# Fitting a nanobody to a ParB/Sulfiredoxin domain

A surface that mixes oily and charged side chains poses two problems at once. A binder must cover the nonpolar groups closely enough to exclude water, yet leave no charge buried without a partner. The site studied here, on a bacterial ParB/Sulfiredoxin domain-containing protein, was such a surface, with leucine and valine lying among arginine, lysine and glutamate on helices and neighboring loops. Nothing was tested at the bench: every structure and change in binding was a computed prediction.

Target sequence: MLMSNPELPRLYTPGVVVRRSRLGVVNPETPISVYKDAAGNHALADGNHRSYKAWVLGIAGPERVVIGTIQKDVSQDPDFRPISDLRVIED

Starting nanobody: QVQLQESGGGLVQAGGSLRLSCAASGSTSSILAMGWYRQAPGKQREFVAISFDSYIKYAGSVKGRFTISRDNAKNTVYLQMNSLEPEDTAVYYCNVNTLRGRYWGQGTQVTVSA

Modelled complex:
Amino acid sequence: MLMSNPELPRLYTPGVVVRRSRLGVVNPETPISVYKDAAGNHALADGNHRSYKAWVLGIAGPERVVIGTIQKDVSQDPDFRPISDLRVIED
Amino acid sequence: QVQLQESGGGLVQAGGSLRLSCAASGSTSSILAMGWYRQAPGKQREFVAISFDSYIKYAGSVKGRFTISRDNAKNTVYLQMNSLEPEDTAVYYCNVNTLRGRYWGQGTQVTVSA
């Protein structure tokens, strides 16, 4: 039984992409930066490649450093999407 | 639409070795990570090893005894299992993670006798 990771950080903007070349070199266990909303949801501030790589690998995500708050409800805003929705581009 | 074919399981005495193979076919250009999980009777499926380019990770219980490797030209992942112990007895599953989703093999039985 493969465990899902529903607590992955959501992205701040929908235009973010993942570069295939960066996935080969990033360490998916290096801490990432997040904002926290009032409900406790996380929005990615930095670490999209690391988070995506952890998701692909099926490992626990990196430690999250909360660097601030966000006034939007991350769970309800269509501009905030799960890390698994990121498009990977070949470069 | 990735098809996986596992091979290399069998019966081996403790201290012995086996090499598992898993060949991927179909839409293989989207493959990112390839790896191995295992499930012993009455237990949950557990992580064994995974490879994503130069990134490799092992479960603590197999580190130093098992080696994962890939032949990307053949879209094949291997698991070299050395110093096998009875506790390694399980069905071993190939796992492939792609841009389109995650795929699993049907499993190959590894049985380690005392």

Residues were numbered sequentially along each chain, not by an antibody convention. Each design was made from, and compared with, the best one so far, called the template. All mutations were in the nanobody's binding loops, CDR1 to CDR3; residues of the other chain are marked as the target's.

## Ile50 to Leu

Ile50, in CDR2, rested against target Leu57. Grafting leucine onto the template loosened its predicted grip, and the mutation was dropped. No reliable bound arrangement emerged. Because the two residues are isomers, the position of the branch probably mattered more than size.

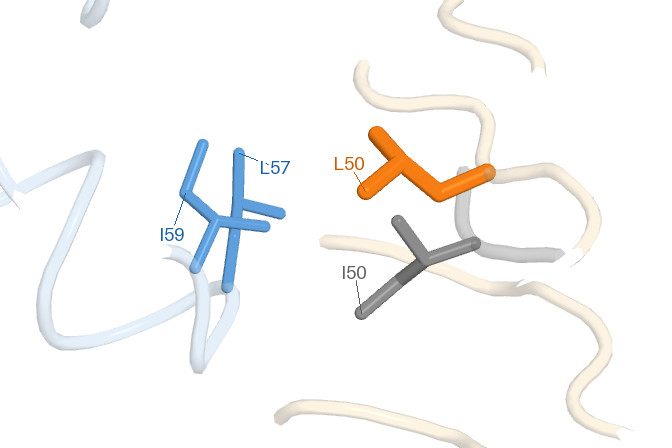
Ile50 to Leu beside target Leu57 and Ile59, with the old side chain gray, the new one orange and target residues blue. Each close-up shows one of several predicted models, with close polar atoms joined by dashes; the text counts only contacts that most of the models share.

## Phe52 to Leu, Tyr55 to Leu and Asn97 to Tyr

In CDR2, Phe52 contacted target Leu23, Lys53, Val56 and Leu57, while Tyr55 lay against target Pro28, Lys53 and Leu57 and hydrogen-bonded to target Glu29. Asn97, in CDR3, touched target Val56 and hydrogen-bonded to its backbone. All told, this variant was predicted to bind far more weakly and was discarded. Its placement was uncertain. Replacing two hydrogen-bonding residues may have been costly, but no single mutation could be blamed.

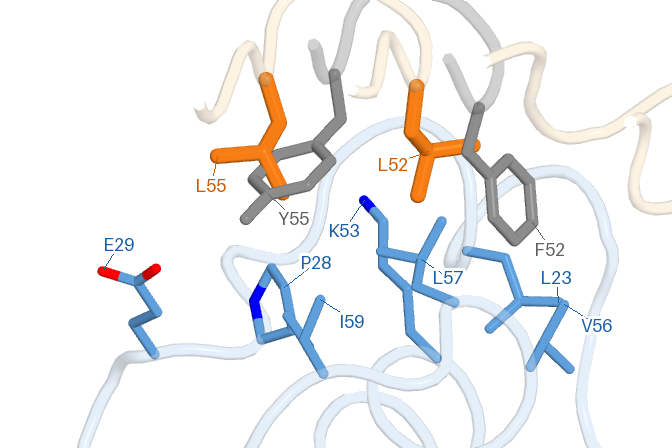
Tyr55 to Leu and Phe52 to Leu near target Leu23, Pro28, Glu29, Lys53 and Leu57.

## Phe52 to Leu

Here only the ring touching target Leu23, Lys53, Val56 and Leu57 was replaced. The predicted effect was to strengthen binding, and this design became the template. Leucine kept all those contacts except target Val56, and the binder's Tyr55 and Lys57 now also reached target Ile59. The smaller side chain may have let CDR2 settle more closely.

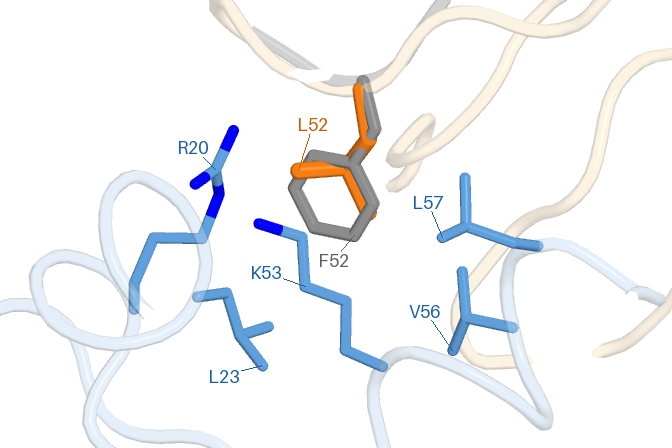
Phe52 to Leu among target Leu23, Lys53, Val56 and Leu57.

## Arg102 to Trp

In this template, Arg102 of CDR3 leaned on target Met3 and hydrogen-bonded to the backbone of target Trp55 and Val56. Introducing tryptophan loosened the predicted grip, so arginine stayed. The complex could not be modelled with confidence. A rigid ring was plausibly a poor substitute for a flexible chain ending in several hydrogen-bond donors.

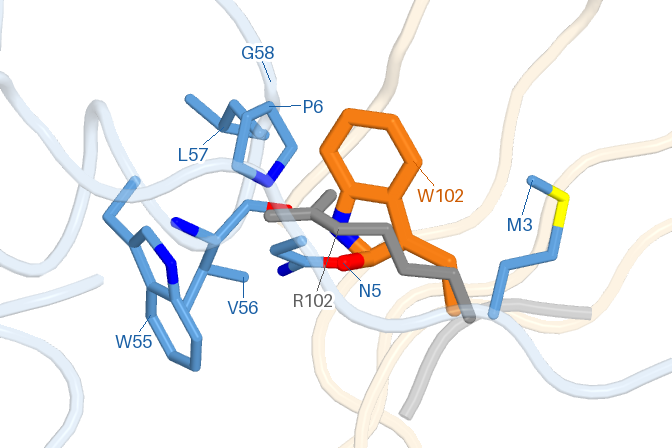
Arg102 to Trp near target Met3, Trp55 and Val56.

## Asp53 to Leu

Asp53, in CDR2, formed a salt bridge with target Arg20 and sat against target Gly24. Overall, the leucine variant was predicted to bind much more weakly and was rejected. It had no dependable pose. Leucine resembles aspartate in outline but carries no charge, so the likely cost was leaving the target's arginine unpaired.

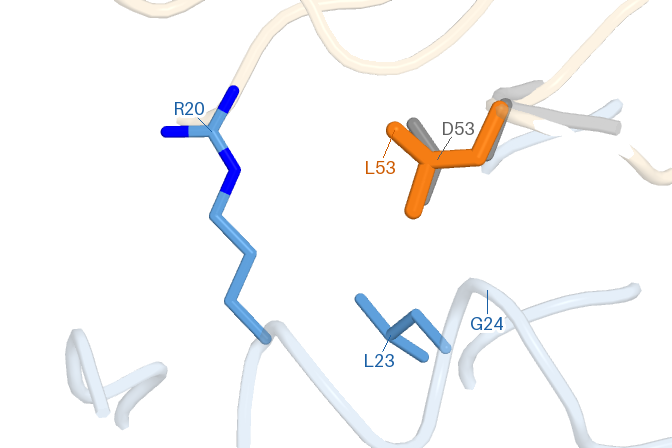
Asp53 to Leu beside target Arg20, Leu23 and Gly24.

## Leu32 to Val

Leu32, in CDR1, pressed against target Arg20 and Val56. Shortening it to valine weakened predicted binding, and the template was kept. Valine only grazed target Arg20, Leu23 and Val56, apparently lacking the reach to fill the space.

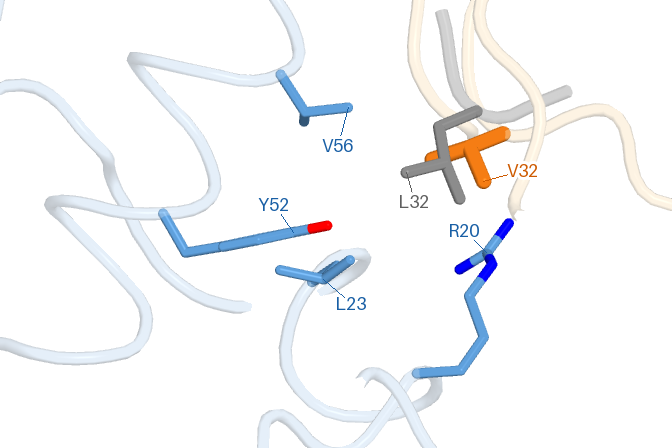
Leu32 to Val facing target Arg20, Leu23 and Val56.

## Asp53 to Trp

This mutation put a large ring in place of the aspartate that paired with target Arg20 and touched target Gly24. Grafting it onto the template greatly loosened the predicted grip, and it was abandoned. No trustworthy pose was found. Tryptophan can stack against arginine, but here it seemed unable to make up for the missing charge.

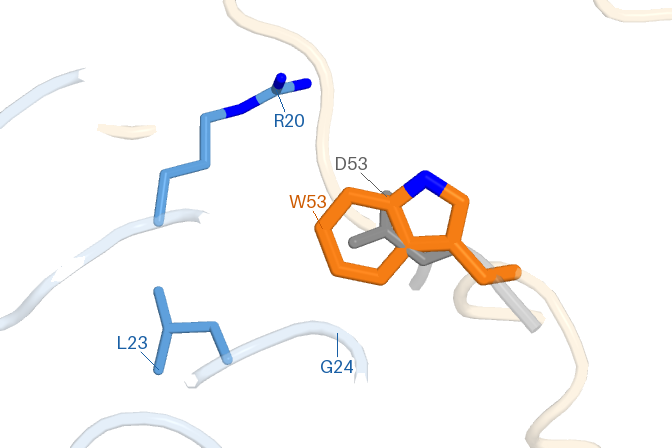
Asp53 to Trp next to target Arg20, Leu23 and Gly24.

## Ser51 to Gly

Ser51, in CDR2, only brushed target Leu57. On balance, the glycine variant was predicted to bind more strongly, and it became the template. Its contact was just as marginal, so the contacts did not explain the gain. Glycine's greater backbone freedom may have eased the loop's fit.

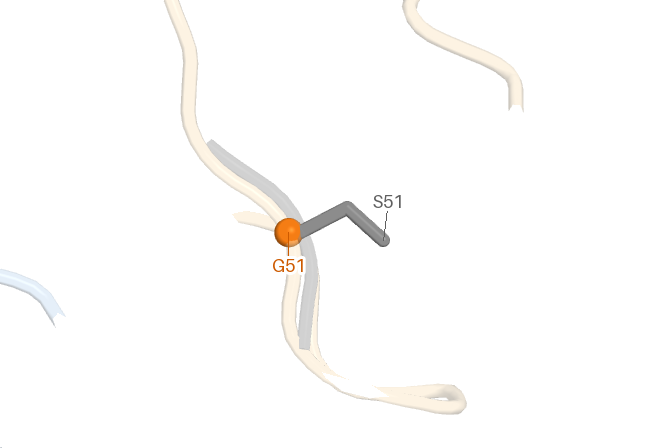
Ser51 to Gly, with no target residue close enough to be drawn.

## Ile50 to Thr, Ser54 to Glu and Tyr55 to Ser

Within CDR2, Ile50 contacted target Leu57, and Ser54 skimmed target Gly24. Tyr55 covered target Pro28, Lys53, Leu57 and Ile59 and hydrogen-bonded to target Glu29. Together the mutations weakened predicted binding, and none was kept. Thr50 still met target Leu57, Glu54 found no lasting partner, and Ser55 made only a hydrogen bond to target Lys53. Losing the ring's broad coverage was a plausible cause, though it was not isolated.

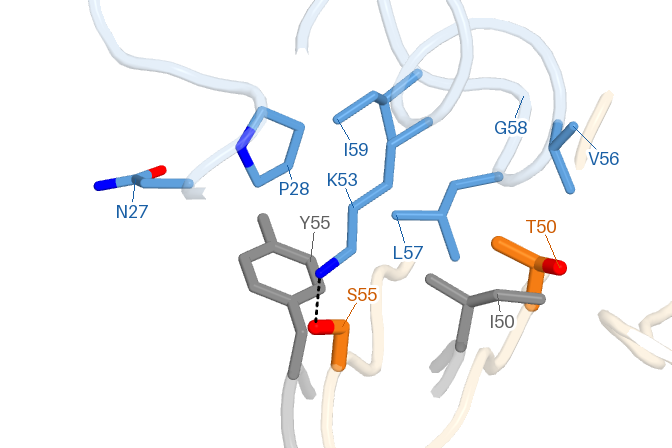
Tyr55 to Ser and Ile50 to Thr near target Pro28, Lys53, Leu57 and Ile59.

## Ala33 to Gln, Ile50 to Leu and Asp53 to Ser

Ala33, in CDR1, lightly touched target Val56 and Leu57. Ile50 lay against target Leu57, and Asp53 paired with target Arg20. Adding these mutations to the template sharply loosened its predicted grip, and they were discarded. The pose was unresolved. The design combined a previously unfavorable leucine with loss of the acid, so the glutamine's own effect remained unknown.

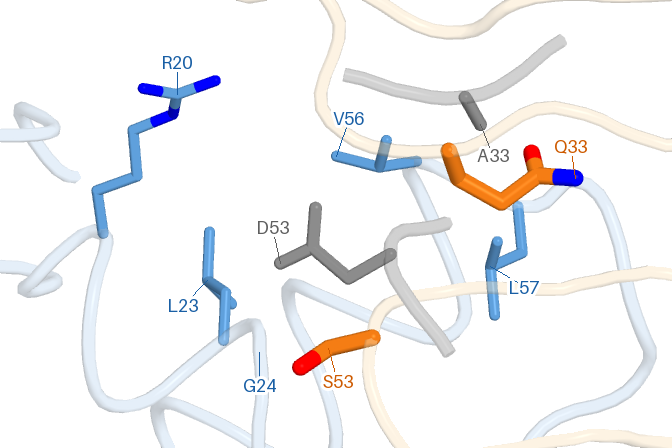
Asp53 to Ser and Ala33 to Gln near target Arg20, Gly24, Val56 and Leu57.

## Leu52 to Ile, Tyr55 to His and Lys57 to Arg

Leu52 contacted target Leu23, Lys53 and Leu57. Tyr55 and Lys57 both touched target Ile59 and engaged target Glu29, by a hydrogen bond and a salt bridge respectively. All told, the variant was predicted to bind far more weakly, leaving the template in place. No convincing complex emerged. Each mutation was fairly conservative, which suggested that this face of CDR2 depended on exact shape as well as chemical class.

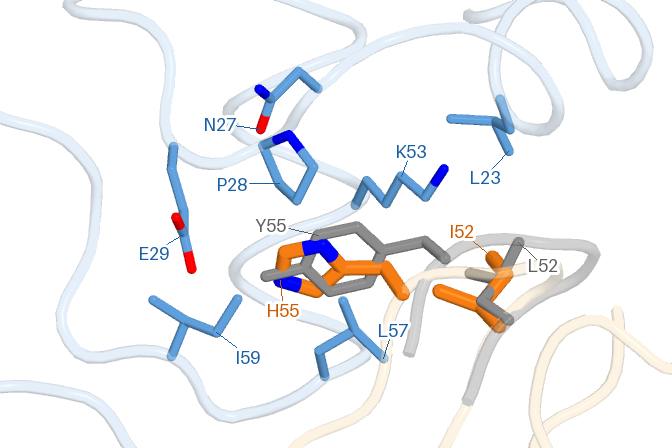
Tyr55 to His and Leu52 to Ile near target Leu23, Pro28, Glu29, Lys53 and Leu57.

## Leu32 to Ile and Leu99 to Gln

Leu32 lay against target Arg20 and Val56, and Leu99, in CDR3, against target Val88. The pair strengthened predicted binding and was carried forward. Ile32 kept only the contact with target Val56, whereas Gln99 still touched target Val88 and added a hydrogen bond to its backbone. That bond was an appealing explanation, since loops often expose unpaired backbone groups, but neither mutation was tried alone.

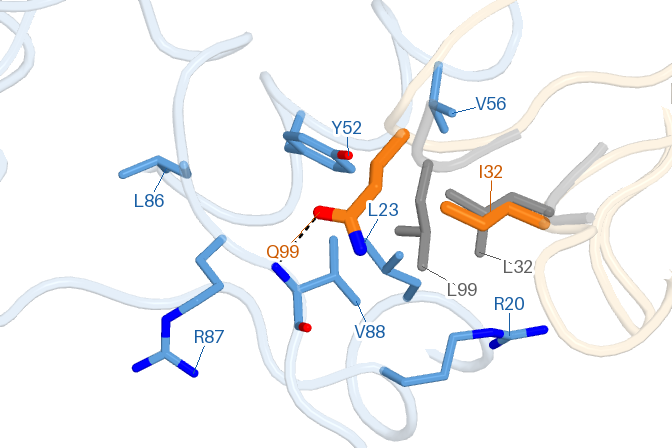
Leu32 to Ile and Leu99 to Gln near target Arg20, Val56 and Val88.

## Arg102 to Tyr

By now Arg102 made only glancing contacts with target Met1, Leu2, Met3, Asn5 and Gly58. Placing tyrosine there loosened the template's predicted grip, and it was not retained. Tyr102 hydrogen-bonded to the backbone of target Trp55, but Gln99 lost its packing against target Val88. The ring may have gained one contact by shifting CDR3 away from another.

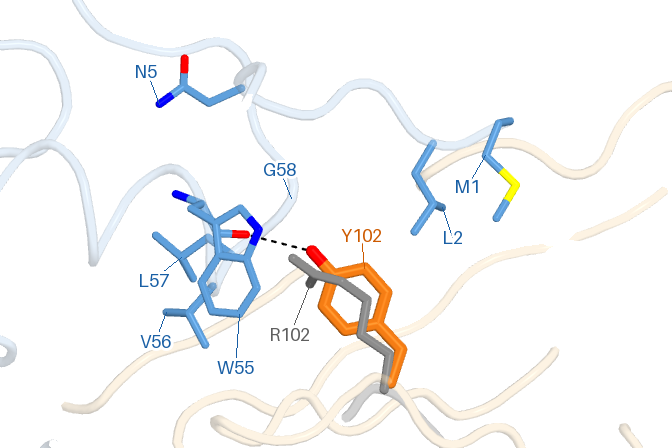
Arg102 to Tyr near target Met1, Leu2, Trp55 and Gly58.

## Arg102 to Met

The same arginine, loosely touching the target's N-terminus and Gly58, was exchanged for a flexible, neutral chain. Overall, the variant was predicted to bind more weakly and was set aside. Met102 did nestle against target Leu2. Since all three replacements at this position were uncharged, arginine's charge or its several donors may have mattered more than its sparse contacts implied.

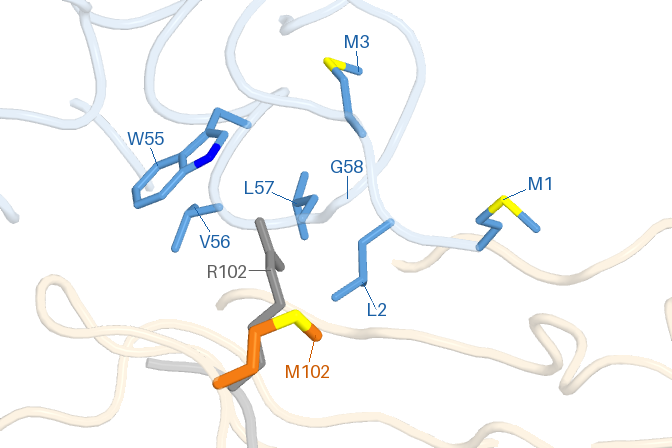
Arg102 to Met near target Met1, Leu2, Met3 and Trp55.

## Thr28 to Val, Ile32 to Leu and Ser54 to Asp

Thr28, in CDR1, had no persistent partner. Ile32 contacted target Val56, and Ser54 grazed target Gly24. The combined effect was to strengthen predicted binding, and this design became the template. The restored Leu32 reached target Arg20 as well as Val56, while neither Val28 nor Asp54 held a stable contact. The recovered packing may have helped, although indirect effects of the other two mutations could not be excluded.

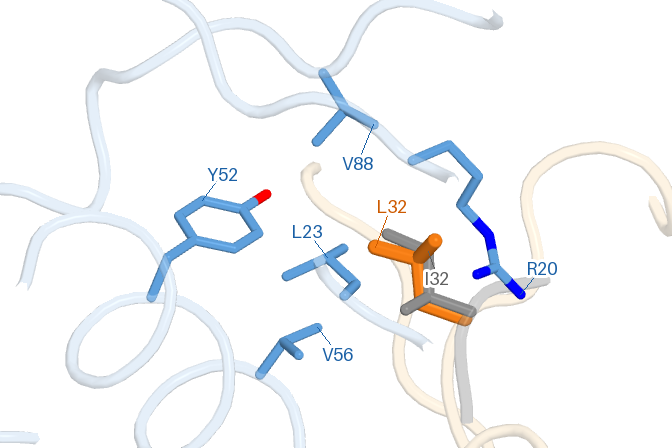
Ile32 to Leu facing target Arg20, Leu23 and Val56.

## Leu52 to Glu, Asp53 to Ser and Lys57 to Arg

Leu52 rested on target Lys53 and Leu57, while Asp53 and Lys57 formed salt bridges with target Arg20 and Glu29, respectively. Grafting the three mutations onto the template greatly loosened its predicted grip, and all were rejected. The binder could not be placed reliably. The acid had in effect moved from beside an arginine to a largely nonpolar spot, a probable penalty, though the individual effects were inseparable.

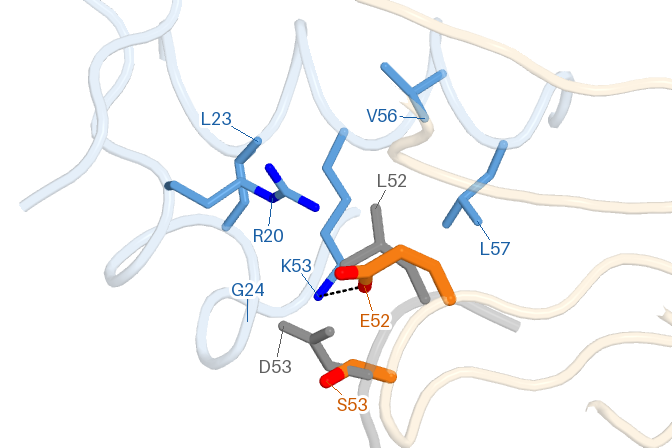
Leu52 to Glu and Asp53 to Ser near target Arg20, Gly24, Lys53 and Leu57.

## Asp53 to Glu

This mutation lengthened the acid that paired with target Arg20 and touched target Gly24 by one methylene group. In the end, the variant was predicted to bind more weakly, so aspartate stayed. Glu53 still touched target Gly24 but lost the salt bridge, and the backbone of the binder's Ile31 hydrogen-bonded to target Arg20 instead. The pairing apparently required the right length as well as the right charge.

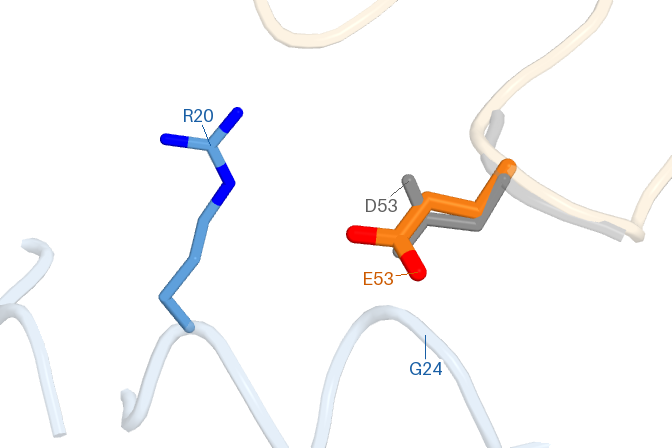
Asp53 to Glu beside target Arg20 and Gly24.

## The resulting nanobody

The best design overall carried Thr28 to Val, Ser51 to Gly, Phe52 to Leu, Ser54 to Asp and Leu99 to Gln. It was predicted to bind far more strongly than the starting nanobody, with a confidently modelled interface.

Final sequence: QVQLQESGGGLVQAGGSLRLSCAASGSVSSILAMGWYRQAPGKQREFVAIGLDDYIKYAGSVKGRFTISRDNAKNTVYLQMNSLEPEDTAVYYCNVNTQRGRYWGQGTQVTVSA

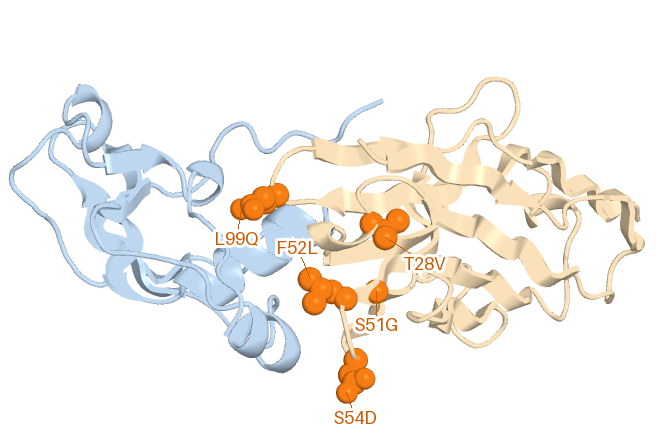
The whole final complex, with the target pale blue, the binder pale orange and side chains that differ from the start as orange spheres.

## What this target wants from a binder

The predictions favored a closely fitted nonpolar center flanked by salt bridges. The binder's Ile50, Leu52 and Tyr55 enclosed target Leu57, with leucine preferred to phenylalanine at position 52 and glycine to serine at 51. Leu32 spanned target Arg20 and Val56. On one flank, Asp53 paired with target Arg20; on the other, Tyr55 and Lys57 engaged target Glu29. In CDR3, the amides of Asn97 and Gln99 bonded to the backbone of target Val56 and Val88, and arginine was preferred at 102.

The predictions argued against replacing Asp53, even with glutamate, and against leucine at 50, valine at 32 or neutral side chains at 102. Designs lacking Tyr55 also fared worse, although it was never changed alone. Chemical similarity was a poor guide: this site appeared to select for the length and branching of a side chain as well as its polarity.